Q: What is the starting design, and how does it sit?

A: It is a nanobody against a FeoA family protein.

Target: MTDSLRTCPLGVEIEICKVDLTLRNRFRLNELGFREHERMRVIQKAGFGGRVVAHGSERIALDGATAKRILVEVR

Starting nanobody: QVQLQESGGGLVQAGDSLRLSCTTSGSSLSRLVMGWFRQAPGEEREFGASIKSDGRTSYADSVKGRFTISRDNAKNTVYLQMNSLKAEDTAVYYCAAAERDPDGLFYSFKYWGQGTQVTVSS

Modelled complex:
Amino acid sequence: MTDSLRTCPLGVEIEICKVDLTLRNRFRLNELGFREHERMRVIQKAGFGGRVVAHGSERIALDGATAKRILVEVR
Amino acid sequence: QVQLQESGGGLVQAGDSLRLSCTTSGSSLSRLVMGWFRQAPGEEREFGASIKSDGRTSYADSVKGRFTISRDNAKNTVYLQMNSLKAEDTAVYYCAAAERDPDGLFYSFKYWGQGTQVTVSS
């Protein structure tokens, strides 16, 4: 069953399935590691539906609309 | 090239207040999203608060209502006012910065200070 970064459980490893955004924003997120099969964890909720994602030593804050469009599977 | 320096940490008792400061250099504060993260021993570094270049703030649920992030652009300084401190707030506090995203969709916190210890005793 496919979740998004907005809906997946906190603290578990997820795998990126799809970045469903404009080509420009998809490219920018790909540069940060949001690519198919890449693994990350959502570590916290931020206000207004936002999420903070851990990727290695990096912390990336996403607004809720963006997080909703990044599809993932829980691993 | 962005450099961050925290100060203001220390040992306090539960219920006390403490104000952390973070000075920036190498870029104007108006170009940055500033945040405070914290890390307890054995834990991952977690988000505490952020303030965007336009002044909008965001807080983790665990600190909402107790902590206030603010900025003073003239001094290139961001503050974290911490009230009603609890033992659970004991951690190394890190100032962090992200460059403003032109589309406003996400912020990668790339720049980090060395951290300042806050210890809250019962």
């Amino acid at each position: 069953m496919t979740d998004s970064l907005r809906t997946c459980p906190l603290g578990v490893e997820i795998e990126i399935c799809k970045v469903d955004l404009t080509l420009r924003n998809r490219f920018r997120l790909n540069e940060l590691g949001f690519r198919e099969h890449e693994r990350m964890r959502v570590i916290q909720k931020a206000g207004f539906g936002g999420r903070v994602v851990a990727h290695g030593s990096e912390r990336i804050a996403l607004d809720g609309a963006t997080a909703k469009r990044i599809l993932v599977e829980v691993r | 090239q962005v450099q961050l320096q925290e100060s203001g940490g220390g040992l306090v008792q539960a219920g006390d207040s403490l104000r952390l400061s973070c000075t920036t250099s190498g870029s104007s504060l108006s170009r940055l999203v500033m945040g405070w993260f914290r890390q307890a021993p054995g834990e991952e570094r977690e988000f505490g608060a952020s303030i965007k270049s336009d002044g909008r703030t965001s807080y983790a649920d665990s600190v909402k209502g107790r902590f206030t992030i603010s900025r003073d652009n003239a001094k290139n300084t961001v503050y974290l006012q911490m009230n009603s401190l609890k033992a659970e707030d004991t951690a190394v506090y890190y100032c962090a910065a992200a460059e403003r995203d032109p589309d406003g969709l996400f912020y990668s916190f790339k720049y980090w200070g060395q951290g300042t210890q806050v210890t809250v005793s019962s």

Numbering is sequential along each chain, not an antibody scheme. Every structure and binding outcome here is computed rather than measured.

The binder's CDR3 runs along a target strand, pairing backbones with R59, A61 and D63. Binder F106 nestles against target R28, L29, L32 and L62, while binder D101 and D103 form salt bridges in the target's R24/R28 patch. Framework residues F37, F47 and W112 cover target V52 and R59. This design is the first template, the running best against which edits are judged.

Q: What does S58A+D103P do?

A: It is predicted to weaken binding, so the template stays. The edits remove the side chains that bond to the target's G47 backbone and bridge its R24 and R28. The variant has no reliable placement, and either loss could matter.

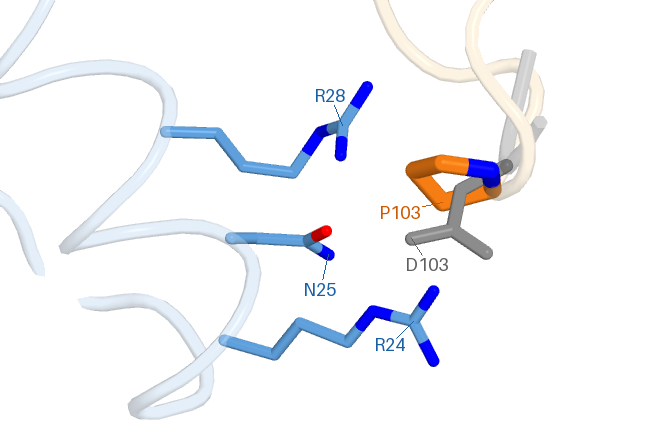
D103P near target R24, N25 and R28, with the old side chain gray, the new one orange and target residues blue. Only one of the repeated predictions is pictured each time, with dashes for its possible hydrogen bonds; the discussion ignores those that don't recur across predictions.

Q: And L105G+F109Y?

A: The modelled interface improves, making this the template. Glycine gives up leucine's contact with target N25 but keeps the backbone bond to D63. Tyrosine keeps its backbone bond to target R59 and now also rests against it, as aromatic rings often do with arginine. Binder F47 gains packing on target Q44, although the S58 bond and D103's bridge to target R28 disappear. Neither edit can take sole credit.

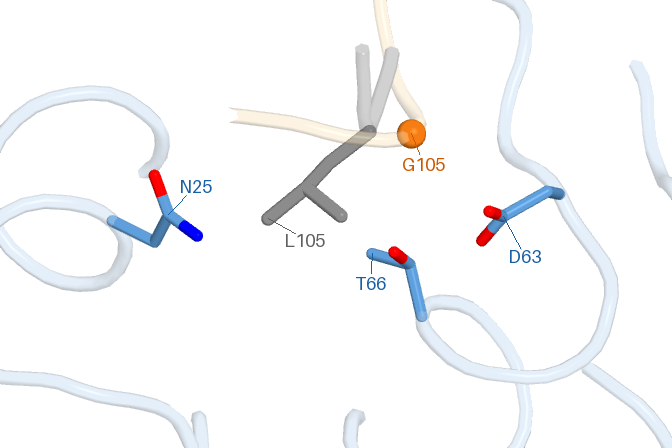
L105G beside target N25, D63 and T66.

Q: What about D103S+G105P?

A: The variant is inferior by the score and is dropped. Serine cannot replace aspartate's salt bridge to target R24, while proline retains the backbone bond to target D63. Binder F47 also loses its bond to target Q44, and S108 its contact with target L32. The missing charge is one plausible cost.

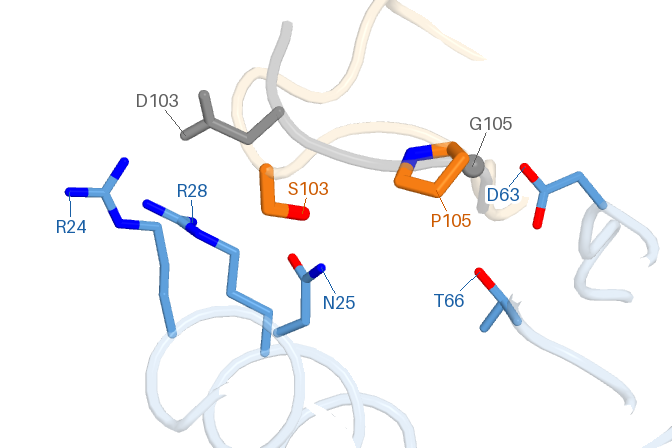
G105P and D103S with target R24, N25, R28, D63 and T66.

Q: How does D101V+S108T fare?

A: It is less likely to bind, by the model, and the template holds. Valine touches target R28 but cannot pair with its charge as aspartate does. Threonine contacts target I60 instead of L32. Trading a salt bridge for simple packing may be a poor exchange.

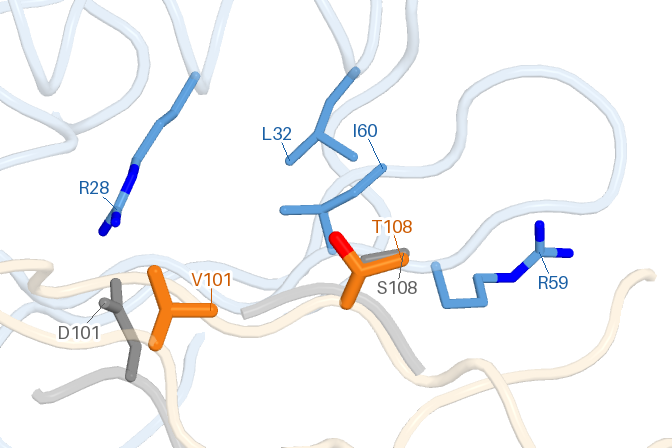
S108T and D101V with target R28, L32, R59 and I60.

Q: And G104Y+F106Y?

A: The modelled interface deteriorates, so neither is kept. Where glycine only grazes target R28, Y104 lies against the helix and hydrogen-bonds to target R24 and R28. Y106 keeps phenylalanine's neighbours and adds a bond to target N25. Only binder S108's contact with target L32 is lost, so the contacts do not readily explain the result.

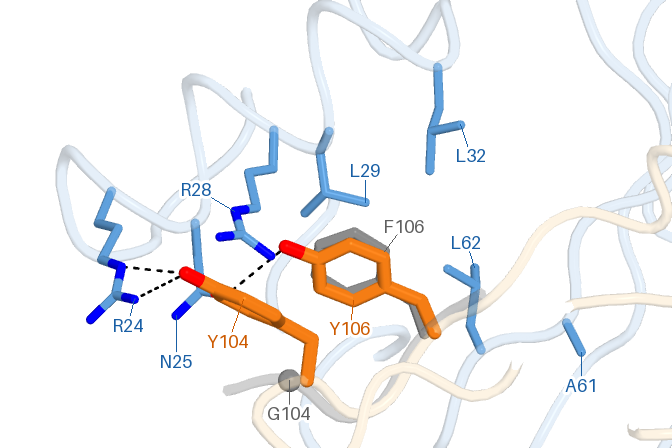
F106Y and G104Y among target R24, N25, R28, L29, L32, A61 and L62.

Q: What follows from S58D+S108E?

A: The pair is predicted to strengthen binding and enters the template. Where S58 only brushes the target, D58 sits against A46 and bonds to the G47 backbone. The longer E108 reaches target I60 as well as L32, though it nears the like charge of target E58. Binder R45 gains a bond to the target's S57 backbone, while F47 loses its bond to target Q44. The closer fit apparently outweighs these costs.

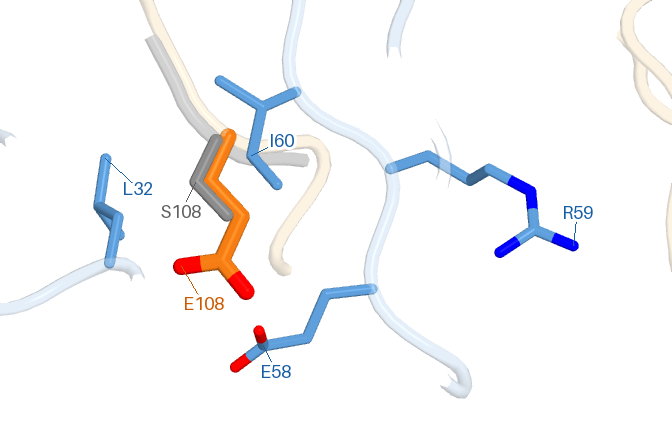
S108E beside target L32, E58, R59 and I60.

Q: What happens with R56Y+Y107P?

A: Predicted binding weakens sharply, and the template stands. No trustworthy pose emerges. Binder R56 has no stable contact to lose, but Y107 rests on target A61 and pairs with its backbone. Proline lacks an amide hydrogen and may disrupt that pairing.

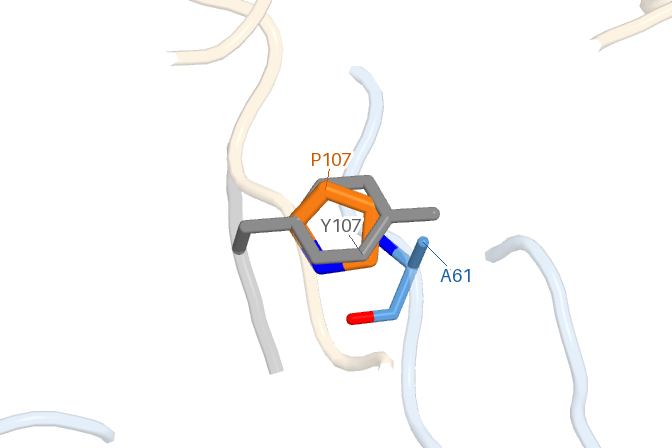
Y107P near target A61, with the variant laid onto the earlier design's pose.

Q: And Y107F+Y109R?

A: This variant is far inferior by the score and is set aside. The template's tyrosines lie against target A61 and R59, but their replacements yield no dependable pose. Arginine at 109 would bring positive charge beside target R59, a possible source of repulsion.

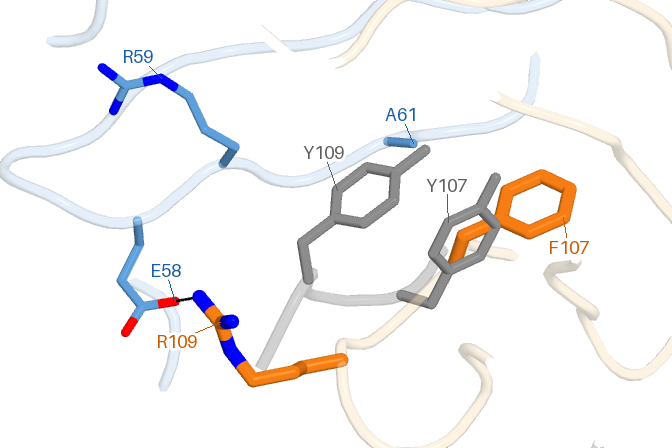
Y107F and Y109R with target E58, R59 and A61.

Q: What about D58T+Y107F?

A: It is less likely to bind, by the model, so the template remains. F107 preserves tyrosine's contacts with target A61. T58 still touches target A46 but loses the bond to G47, the more visible cost. Since F107 permits a pose here, suspicion in the previous round leans toward Y109R.

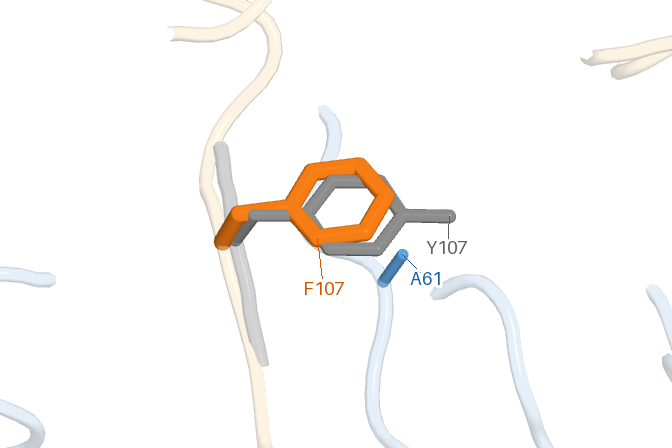
Y107F against target A61.

Q: How does R56W+Y59D turn out?

A: The modelled interface deteriorates, and both are discarded. Tryptophan reaches target G47, where arginine has no lasting contact. Aspartate loses tyrosine's faint touch on target Q44, and binder R45 loses its bond to target S57. The added packing seems not to compensate.

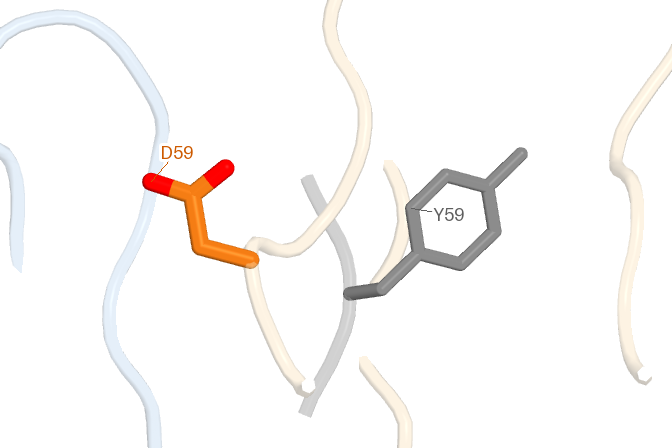
Y59D, with the old binder laid onto the new pose and no target residue close enough to draw.

Q: And Y107H+Y109H?

A: The design becomes much less likely to bind, by the model, leaving the template unchanged. It has no convincing placement. Smaller, more polar rings may cover target A61 and R59 less well than the tyrosines do.

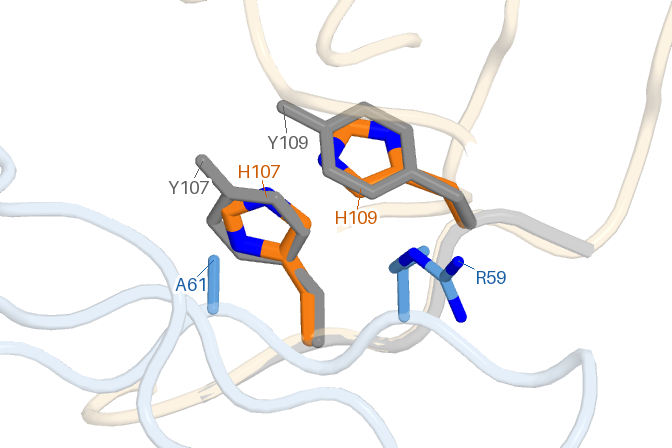
Y107H and Y109H with target R59 and A61.

Q: What does G105S+F106V do?

A: It is predicted to weaken binding greatly and is dropped. Serine keeps the backbone bond to target D63 and adds a bond to N25. Valine, however, no longer reaches target R28 or L32, and binder D103 loses its bridge to target R24. Valine probably underfills the ring's site.

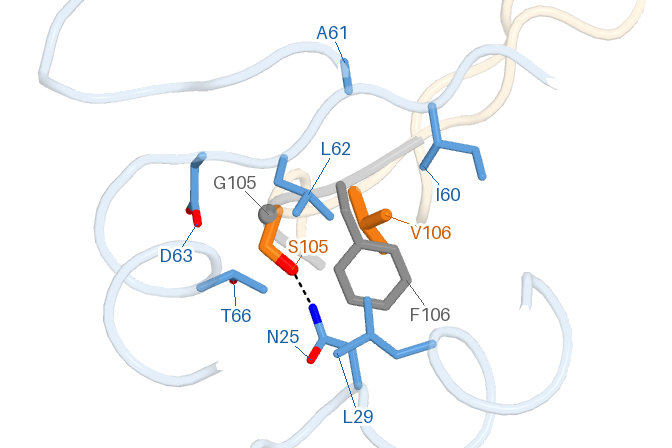
F106V and G105S with target N25, L29, I60, A61, L62, D63 and T66.

Q: And R56S+R100P?

A: The pair is superior by the score and joins the template. Neither position holds a steady target contact before or after, so contacts offer no explanation. Removing positive charge may suit this arginine-rich site, or proline may steady CDR3.

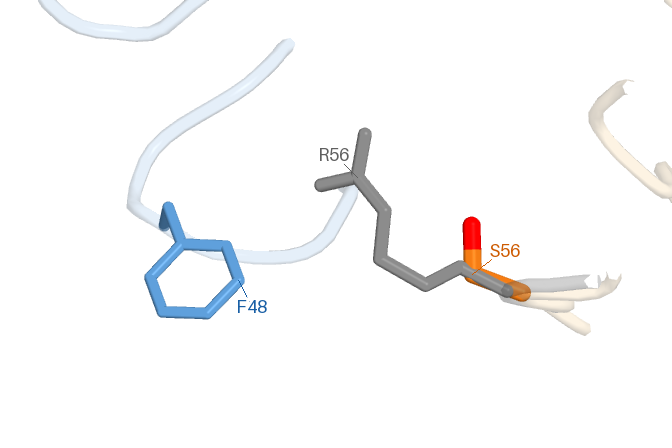
R56S near target F48.

Q: What about G105V+F106L?

A: The modelled interface deteriorates badly, and the template stays. Leucine touches the same target residues as phenylalanine, valine adds packing to the backbone bond with target D63, and binder E108 gains a bridge to target R28. These contacts do not account for the decline. Ring shape at 106 or backbone freedom at 105 may matter.

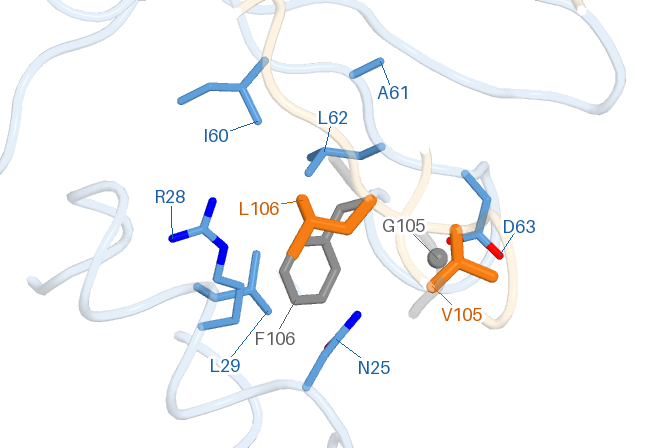
F106L and G105V with target N25, R28, L29, I60, A61, L62 and D63.

Q: How does S28P+G104D fare?

A: It is more likely to bind, by the model, and becomes the template. Binder position 28, in CDR1, makes no steady contact either way. D104 replaces glycine's glancing touch with salt bridges to target R24 and R28, and binder D101 takes over D103's bridge to R24. Charge pairing is a plausible reason, though the proline's share is unknown.

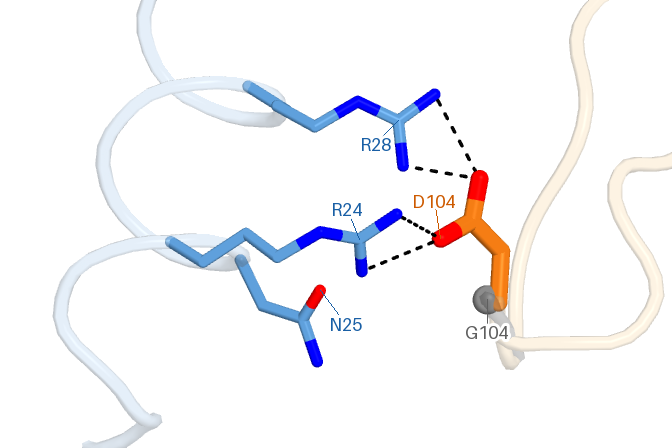
G104D beside target R24, N25 and R28.

Q: And Y59M+Y107V?

A: Predicted binding weakens greatly, so neither carries forward. Binder Y59 by now makes a backbone hydrogen bond with target Q44, which methionine scarcely touches. V107 keeps the backbone pairing with target A61 but loses the packing, suggesting that pairing alone may not suffice.

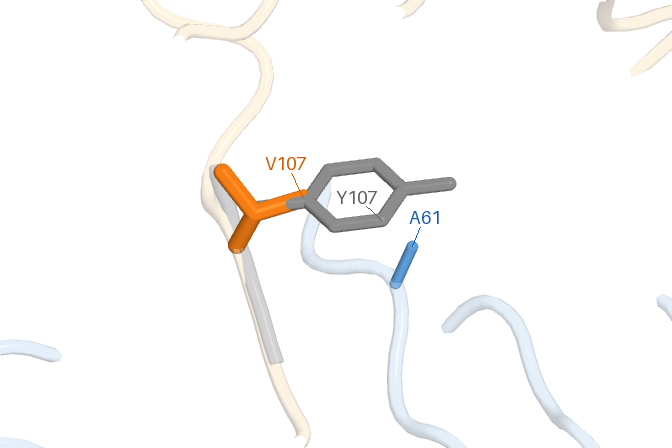
Y107V beside target A61.

Q: Which design is best overall?

A: The template from round 15, carrying S28P+R56S+S58D+R100P+G104D+L105G+S108E+F109Y. It is far superior to the start by the score, with a confidently predicted interface.

Final nanobody: QVQLQESGGGLVQAGDSLRLSCTTSGSPLSRLVMGWFRQAPGEEREFGASIKSDGSTDYADSVKGRFTISRDNAKNTVYLQMNSLKAEDTAVYYCAAAEPDPDDGFYEYKYWGQGTQVTVSS

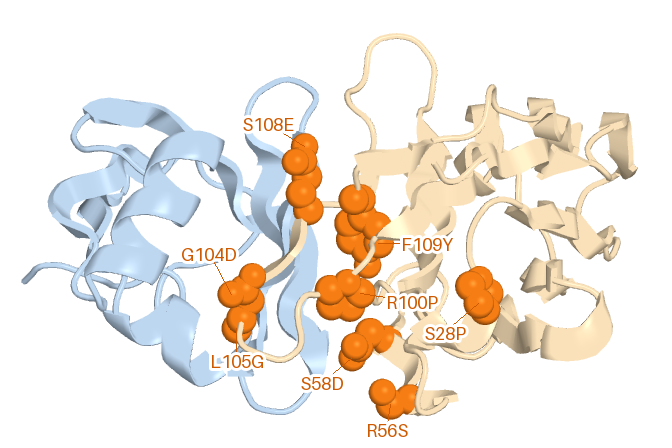
The final complex, with the target pale blue, the binder pale orange and side chains that differ from the start as orange spheres.

Q: What does this target want from a binder?

A: The predictions favor a CDR3 whose backbone pairs with target D63, A61 and R59, using glycine at 105 and tyrosines at 107 and 109. They favor phenylalanine at 106 against target L29, L32 and L62, aspartates at 101 and 104 facing the target's R24/R28 patch, and glutamate at 108 reaching target L32 and I60. Outside CDR3, binder D58 and Y59 engage the target's Q44 to G47 stretch, F37, F47 and W112 supply aromatic packing, and E44 and E46 pair with target R41.

They disfavor variants that remove CDR3 aspartates, shrink the rings at 106, 107 or 109, or place proline at 107 or arginine at 109. Because every round changes a pair of residues, these preferences for individual positions remain inferences.